# Fitting an antibody to an arginine-rich site on a Bacillus RNase A-like protein

This site on a Bacillus RNase A-like domain-containing protein mixes arginines and lysines with glutamates and small hydrophobic patches. A binder must cover the nonpolar surface while compensating charged groups for the water they lose.

Target sequence: VPGGGLGAHEARGGHLLERHVGKTDEELLQRLESDTRITGASTFTDRATAENIANNVLNNPRNQELIQNWLNNSRNNRPLALPYSGNEIIGRGIQRGSTTIEEMTNAKIILKKDANGKFILTGYPN

Starting antibody Fv: VH: EVQLLESGGGVVQPGGSLRLSCAASGFTSKNSNENWVRQAPGRGLEWVSAIRSIGGSTYYADSVKGRFTISRDNSKNTLYLQMNSLRAEDTAVYYCAKYKAFDLGYDWVQAIAYWGQGTLVTVSS VL: DIVMTQSPLSLPVTPGEPASISCRSSQSLLALNGYDDVDWYLQKPGQSPQLLIYLNDYRASGVPDRFSGSGSGTDFTLKISRVEAEDVGVYYCMQGFQPPYTFGQGTRLEIK

The predicted pose of the binder on its target:
Amino acid sequence: VPGGGLGAHEARGGHLLERHVGKTDEELLQRLESDTRITGASTFTDRATAENIANNVLNNPRNQELIQNWLNNSRNNRPLALPYSGNEIIGRGIQRGSTTIEEMTNAKIILKKDANGKFILTGYPN
Amino acid sequence: EVQLLESGGGVVQPGGSLRLSCAASGFTSKNSNENWVRQAPGRGLEWVSAIRSIGGSTYYADSVKGRFTISRDNSKNTLYLQMNSLRAEDTAVYYCAKYKAFDLGYDWVQAIAYWGQGTLVTVSS
Amino acid sequence: DIVMTQSPLSLPVTPGEPASISCRSSQSLLALNGYDDVDWYLQKPGQSPQLLIYLNDYRASGVPDRFSGSGSGTDFTLKISRVEAEDVGVYYCMQGFQPPYTFGQGTRLEIK
């Protein structure tokens, strides 16, 4: 993963590994109960999967162009969401209002920028 | 399209009881948290109660805690507010209100955006 | 309970001119998820409330871009860049940070 791996991004203030890797069904349900603003909770199957998806997304040339445009736009300080679409199960999650945990093949990787550049803020299957 | 319709309002004496209903229709696959909000005549909005579909946790304003009970019948897609030991200060239009999901691109969040027309509760002797 | 204090409570405006409504909370509304947990509603005469702004500065679907929210922590502002006749009504801020959720007192906007 560009930027020194997911651990390096986490050290800069990201929370992908903390919130979205290897979570149990009980942990997902507890997160939905405690945070009334989120509409779902999900987890990558394991760290190797999360690193593979983040690496794929950040090395995609189309995404690299979007990232550069976003970095150059000094008026936009909101996070940048980069989608991933695939055919293999990469995680699972639950939507608010459901009791069913669903298998997931898609994901988002979310970037944040600061004075030192960009880092992965979070990412999750969806 | 999501539609909410409150019913069960009316005139009741102090100390009496009423049960309000809110029938929901339309597609709402992403939200399940439901609220009651009231507005006394000529006054501002006051949040009253909420229920969450996951776990069924309930929350109440201090002014109604112990007297009001929120509940939901999922088979009828109907929200209820049982109001006991009613007082003159409970006189208000009662709205049911539901969360709507919003896509920020980088996150999905929700906020109260669906409102019924309201039902009037009058507590007077 | 978190107290939400609005000012002004009455706001006469000339059509075409800007308007600004302040909302102050008794404690920080900045949640651990990074959002300021304040929403803004408009209640037009004879109508139910409608959501204008959620989480401080996000416009709800269908809300004109002349409406904007700003602020952080305990001090929040709703701005209307050019007031139109259809903007009359009572404006409320609401904290969604923790139960019991609470509204401001309301600001009545009128055309003078």

Nothing is measured in a lab: all structures and outcomes are computed predictions. Binder residues carry H: (heavy) or L: (light), unprefixed residues belong to the target, and numbering is sequential along each chain. Each round is compared with the parent sequence, the best design up to that point.

## The heavy-chain loops

In round 1, H:Arg52Leu + H:Val109Thr makes the Fv a poorer predicted binder than the parent sequence. In CDR-H2, H:Arg52 hydrogen-bonds to the Glu33 backbone and lies against Glu33 and Thr36, while H:Val109 in CDR-H3 only grazes Arg37 and Thr39. The variant has no reliable docking. Leucine cannot donate that bond, a plausible cause, though the mutations are not separated.

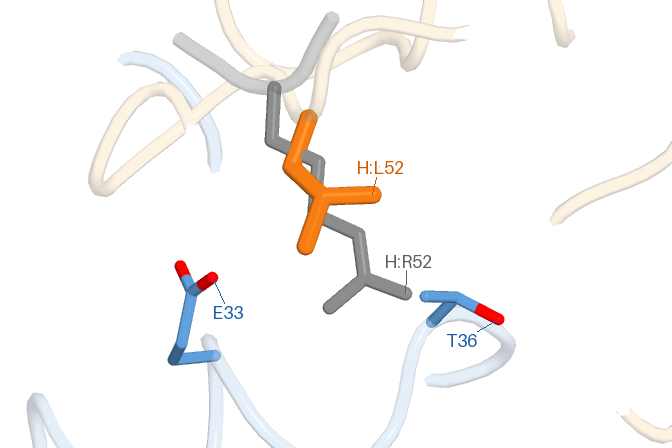
H:Arg52Leu overlaid on the parent pose near Glu33 and Thr36, with the old side chain gray, the new one orange and target residues blue. In every panel, a dashed line is a polar contact in that particular model; some don't hold up in repeat predictions, and the text doesn't count them.

Round 2, H:Ser57Tyr + H:Tyr106Asp, gives a predicted affinity loss. H:Ser57 in CDR-H2 hydrogen-bonds to Glu33. H:Tyr106 in CDR-H3 covers Pro79, Ala81 and Ile110, and its backbone bonds to Tyr124. The variant's placement is uncertain. Tyrosine may crowd Glu33, and aspartate probably suits a nonpolar patch badly.

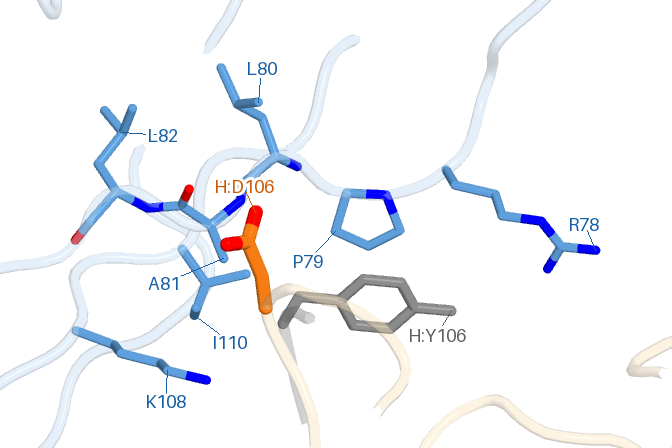
H:Tyr106Asp overlaid on the parent pose near Pro79, Ala81 and Ile110.

The binder bearing H:Gly105Asn + H:Asp107Glu, in round 3, is expected to stick less well than the parent sequence. In CDR-H3, the H:Gly105 backbone bonds to Lys108 and H:Asp107 brushes Tyr124. No dependable complex emerges. Losing glycine's flexibility or lengthening the acid could each disturb the loop.

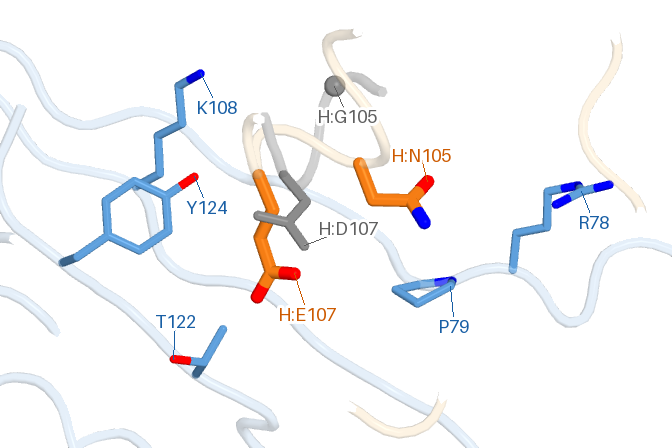
H:Gly105Asn + H:Asp107Glu near Lys108 and Tyr124.

## Around Arg37 and the Pro79 patch

With L:Leu55Gln in round 4, predicted binding goes down. This CDR-L2 leucine rests against Arg37, and with glutamine the docking becomes uncertain. An arginine offers a carbon stem and flat face as well as charge, so a nonpolar neighbor likely suits it better here than an amide.

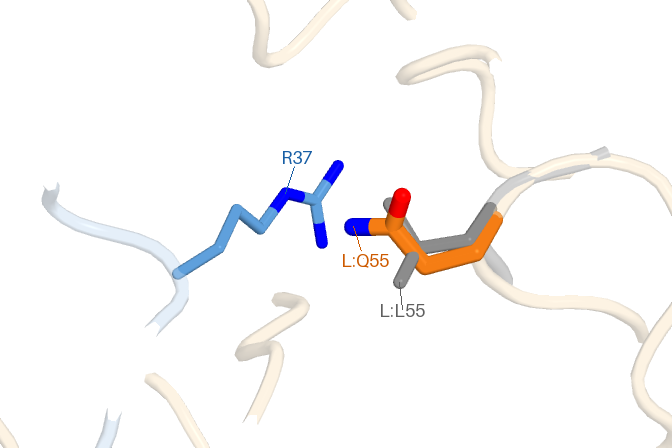
L:Leu55Gln overlaid on the parent pose beside Arg37.

In round 5, H:Tyr106Leu appears in the model to leave the Fv worse at binding. The ring's contacts with Pro79, Ala81 and Ile110 give way to no well-defined arrangement. Leucine is hydrophobic too, which suggests that the patch needs tyrosine's breadth or shape.

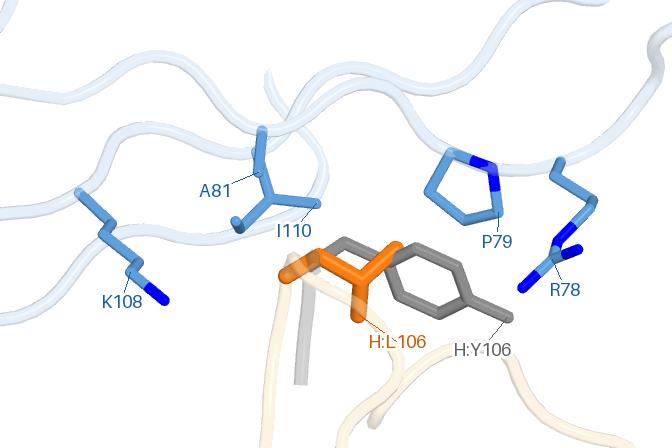
H:Tyr106Leu near Pro79, Ala81 and Ile110.

For H:Tyr106Ala + L:Asp37Trp in round 6, predicted affinity is diminished. Alanine removes the same ring, and tryptophan removes the CDR-L1 carboxylate that forms a salt bridge with Arg37. Either could explain why the variant cannot be placed reliably.

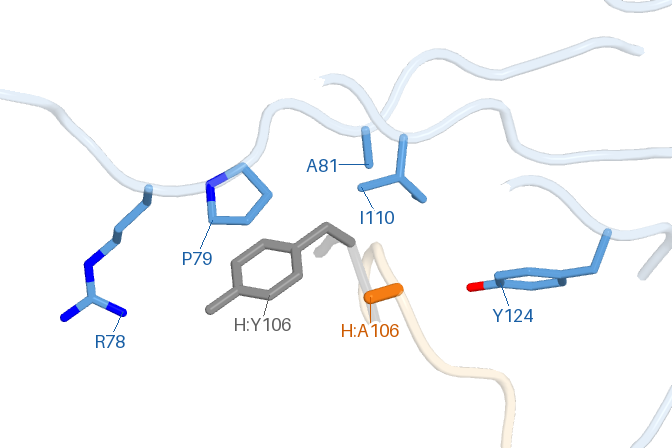
H:Tyr106Ala near Pro79, Ala81 and Ile110.

Round 7's H:Asn33Ile + L:Gly96Lys makes a poorer predicted binder. H:Asn33 in CDR-H1 skims Thr36 and Arg96, and L:Gly96 in CDR-L3 skims Arg37. Such faint contacts do not explain the uncertain docking that follows, although lysine might bring unwelcome positive charge toward Arg37.

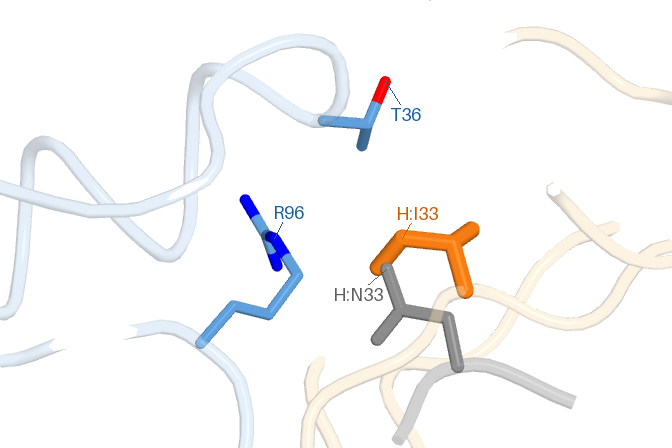
H:Asn33Ile near Thr36 and Arg96.

Round 8, H:Gly105Ser + H:Tyr106His, brings a predicted affinity loss. These positions supply the backbone bond to Lys108 and the cover for the Pro79 patch, and the variant finds no convincing fit. Histidine's smaller, more polar ring may be inadequate, or serine may restrict the loop.

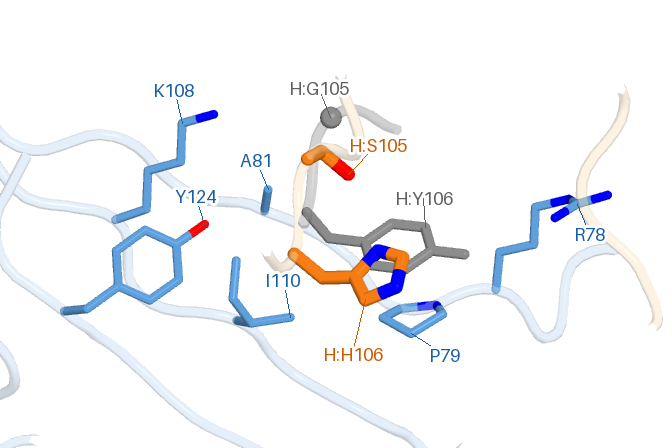
H:Gly105Ser + H:Tyr106His near Pro79, Lys108 and Ile110.

With H:Tyr106Met in round 9, the binder is expected to hold the target less well than the parent sequence. Again no trustworthy docking replaces the tyrosine's contacts. A flexible hydrophobic chain does not rescue the position, consistent with a preference for a broad, rigid ring.

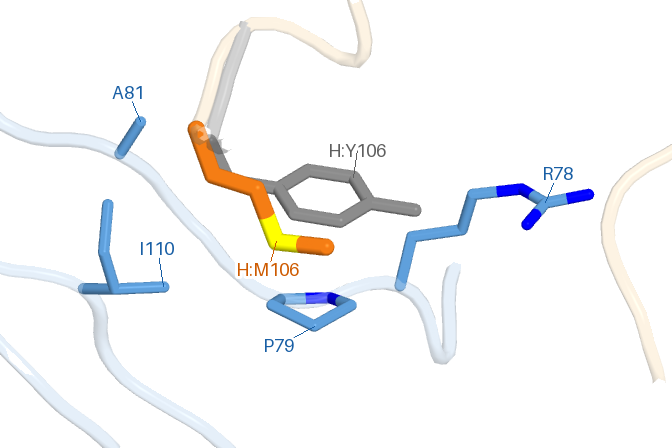
H:Tyr106Met near Pro79, Ala81 and Ile110.

## The light chain and the basic residues

With L:Gly34Asp in round 10, predicted binding goes up sharply. The CDR-L1 glycine has no stable contact, whereas aspartate forms a salt bridge with Lys112. Its neighbor L:Asn33 gains a hydrogen bond to Arg19, while H:Gly105 loses its bond to Lys108. Pairing with the lysine probably anchors this loop. The variant becomes the parent sequence.

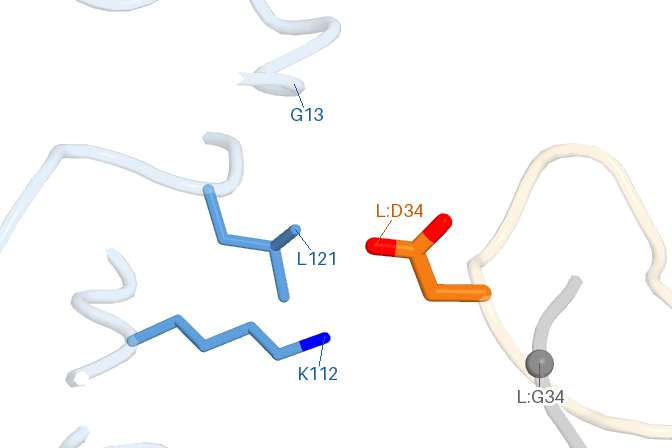
L:Gly34Asp near Gly13, Lys112 and Leu121.

In round 11, H:Tyr59Leu + L:Leu55Trp + L:Tyr58Trp appears in the model to leave the Fv far worse at binding. H:Tyr59 in CDR-H2 grazes Glu33, while in CDR-L2, L:Leu55 meets Arg37 and L:Tyr58 meets Arg78. The variant lacks a reliable fit. Two tryptophans may overfill the space beside the arginines, but no mutation is isolated.

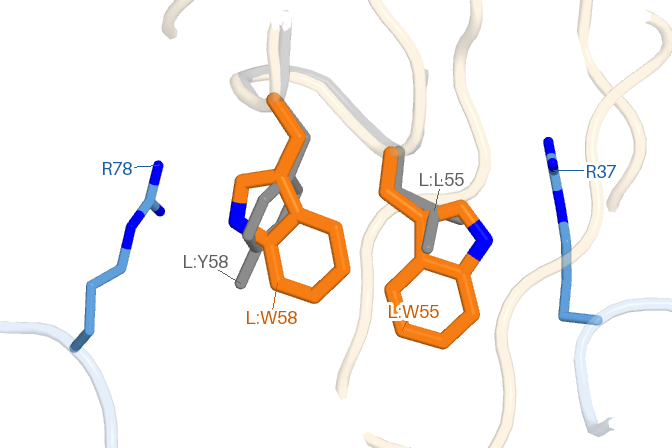
L:Leu55Trp + L:Tyr58Trp overlaid on the parent pose beside Arg37 and Arg78.

For L:Tyr58Ile + L:Tyr101Asn in round 12, predicted affinity is greatly diminished. Isoleucine does not keep the contact with Arg78, asparagine in CDR-L3 gives up a slight touch on Thr36, and the L:Asn33 bond to Arg19 disappears. Losing a ring against arginine is a plausible contributor, though both mutations may matter.

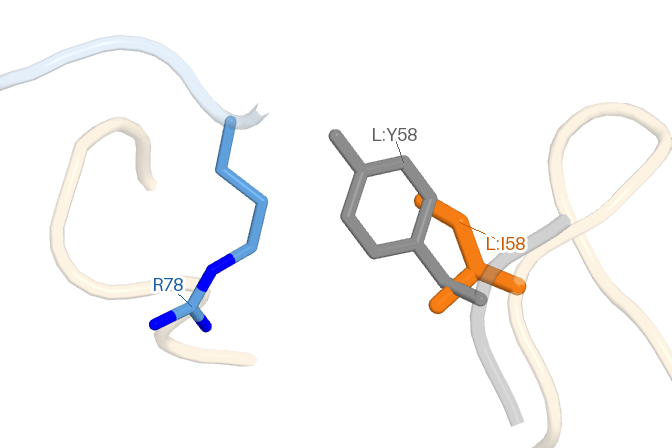
L:Tyr58Ile beside Arg78.

Round 13's L:Asp37Ala makes the Fv a far poorer predicted binder. The aspartate both lies against Arg37 and pairs with its charge, and with alanine the docking is unresolved. L:Asp39, which also bridges to Arg37, apparently cannot compensate alone.

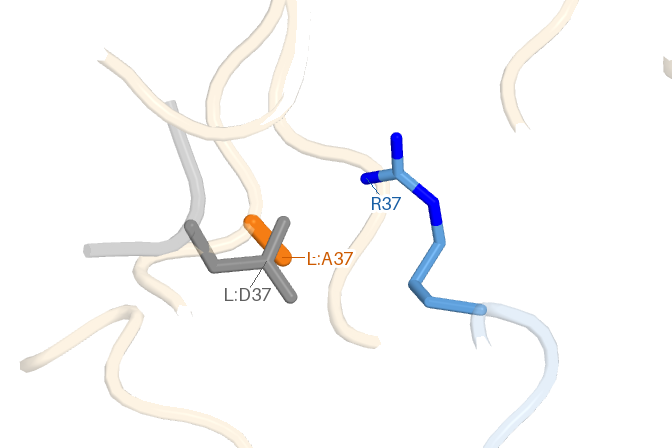
L:Asp37Ala beside Arg37.

## The Arg37 loop and the flanking helices

Round 14, H:Ile54Thr + H:Gln110Leu + L:Val38Tyr, gives a predicted affinity gain. In CDR-H2, threonine trades isoleucine's contact with Leu32 for a hydrogen bond to the Gly97 backbone. In CDR-H3, H:Leu110 gives up glutamine's contacts with Thr36, keeps the backbone bonds to Arg37, and nestles against Arg37, Thr39 and Arg96. Position L:38 in CDR-L1 only grazes Arg37 either way.

Elsewhere, the H:Tyr106 backbone gains a bond to Lys108 and H:Trp108 leaves Thr39. Leucine's wider nonpolar contact may help, but credit cannot be divided. All three mutations are carried forward.

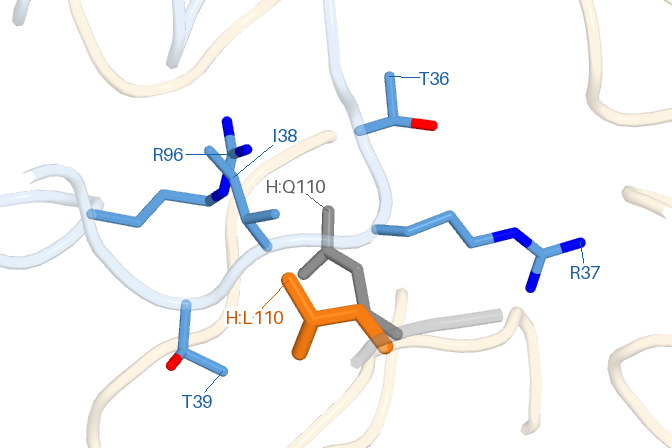
H:Gln110Leu among Thr36, Arg37, Thr39 and Arg96.

The binder bearing H:Gly55Arg + L:Phe97Lys, in round 15, is expected to stick better than the parent sequence. Neither original residue has a lasting contact, nor does the new CDR-L3 lysine. The CDR-H2 arginine forms a salt bridge with Glu26, lies along Leu29 and Glu33, and bonds to Glu33 through its backbone. Its charge and long stem suit this acidic, partly nonpolar helix, making it the likelier contributor, though it is not tested alone. Both mutations are kept.

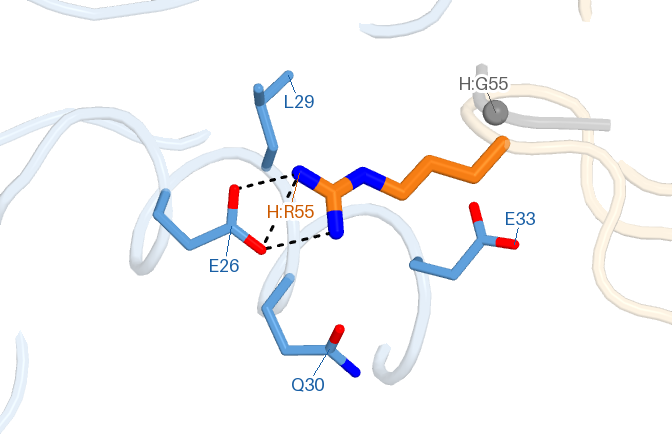
H:Gly55Arg near Glu26, Leu29 and Glu33.

With H:Ser53Phe + L:Leu32Glu in round 16, predicted binding stays about level. In CDR-H2, phenylalanine meets Gly97 where serine brushed Arg96, and H:Trp108 returns to Thr39. In CDR-L1, glutamate gives up leucine's packing on His15 and Arg19, bonds to Arg19 through its backbone, and sits near the like charge of Glu18. Gains and losses may cancel. The parent sequence stands.

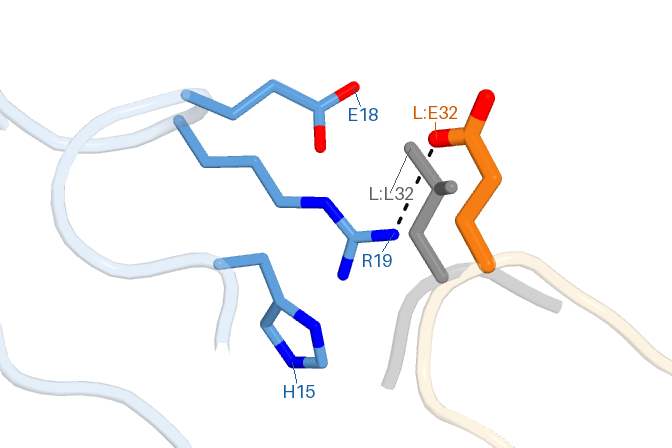
L:Leu32Glu near His15, Glu18 and Arg19.

## What the target wants

The best design comes from round 15 and is predicted to bind far better than the start, with a confidently modelled interface. It carries H:Ile54Thr + H:Gly55Arg + H:Gln110Leu + L:Gly34Asp + L:Val38Tyr + L:Phe97Lys.

Its sequence: VH: EVQLLESGGGVVQPGGSLRLSCAASGFTSKNSNENWVRQAPGRGLEWVSAIRSTRGSTYYADSVKGRFTISRDNSKNTLYLQMNSLRAEDTAVYYCAKYKAFDLGYDWVLAIAYWGQGTLVTVSS VL: DIVMTQSPLSLPVTPGEPASISCRSSQSLLALNDYDDYDWYLQKPGQSPQLLIYLNDYRASGVPDRFSGSGSGTDFTLKISRVEAEDVGVYYCMQGKQPPYTFGQGTRLEIK

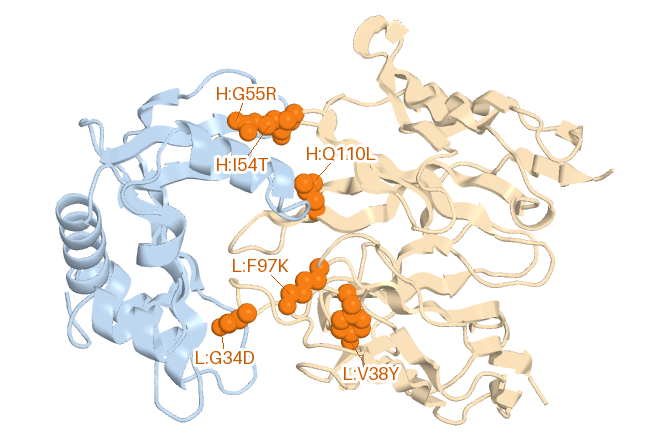
The whole final complex, with the target pale blue, the binder pale orange and side chains that differ from the start as orange spheres.

The predictions favor light-chain carboxylates facing the basic residues: L:Asp34 at Lys112, L:Asp37 and L:Asp39 at Arg37, and L:Asp57 at Arg78. Single mutations support L:Asp34 and L:Asp37, while the other two rest on modelled contacts alone. Those arginines also take packing partners, with L:Leu55 and H:Leu110 at Arg37 and L:Tyr58 at Arg78.

On the heavy chain, the predictions favor tyrosine at H:106 over Pro79, Ala81 and Ile110. The acidic helix is met by H:Arg55 at Glu26 and by hydrogen bonds from H:Arg52 and H:Ser57 at Glu33, although these positions are only tested in combinations.

The clearest things to avoid, by these predictions, are removing the acid at L:37, putting a polar amide at L:55, and exchanging the H:106 ring for an aliphatic chain. More tentatively, avoid tryptophans crowding CDR-L2, a side chain at H:105, and negative charge beside Glu18.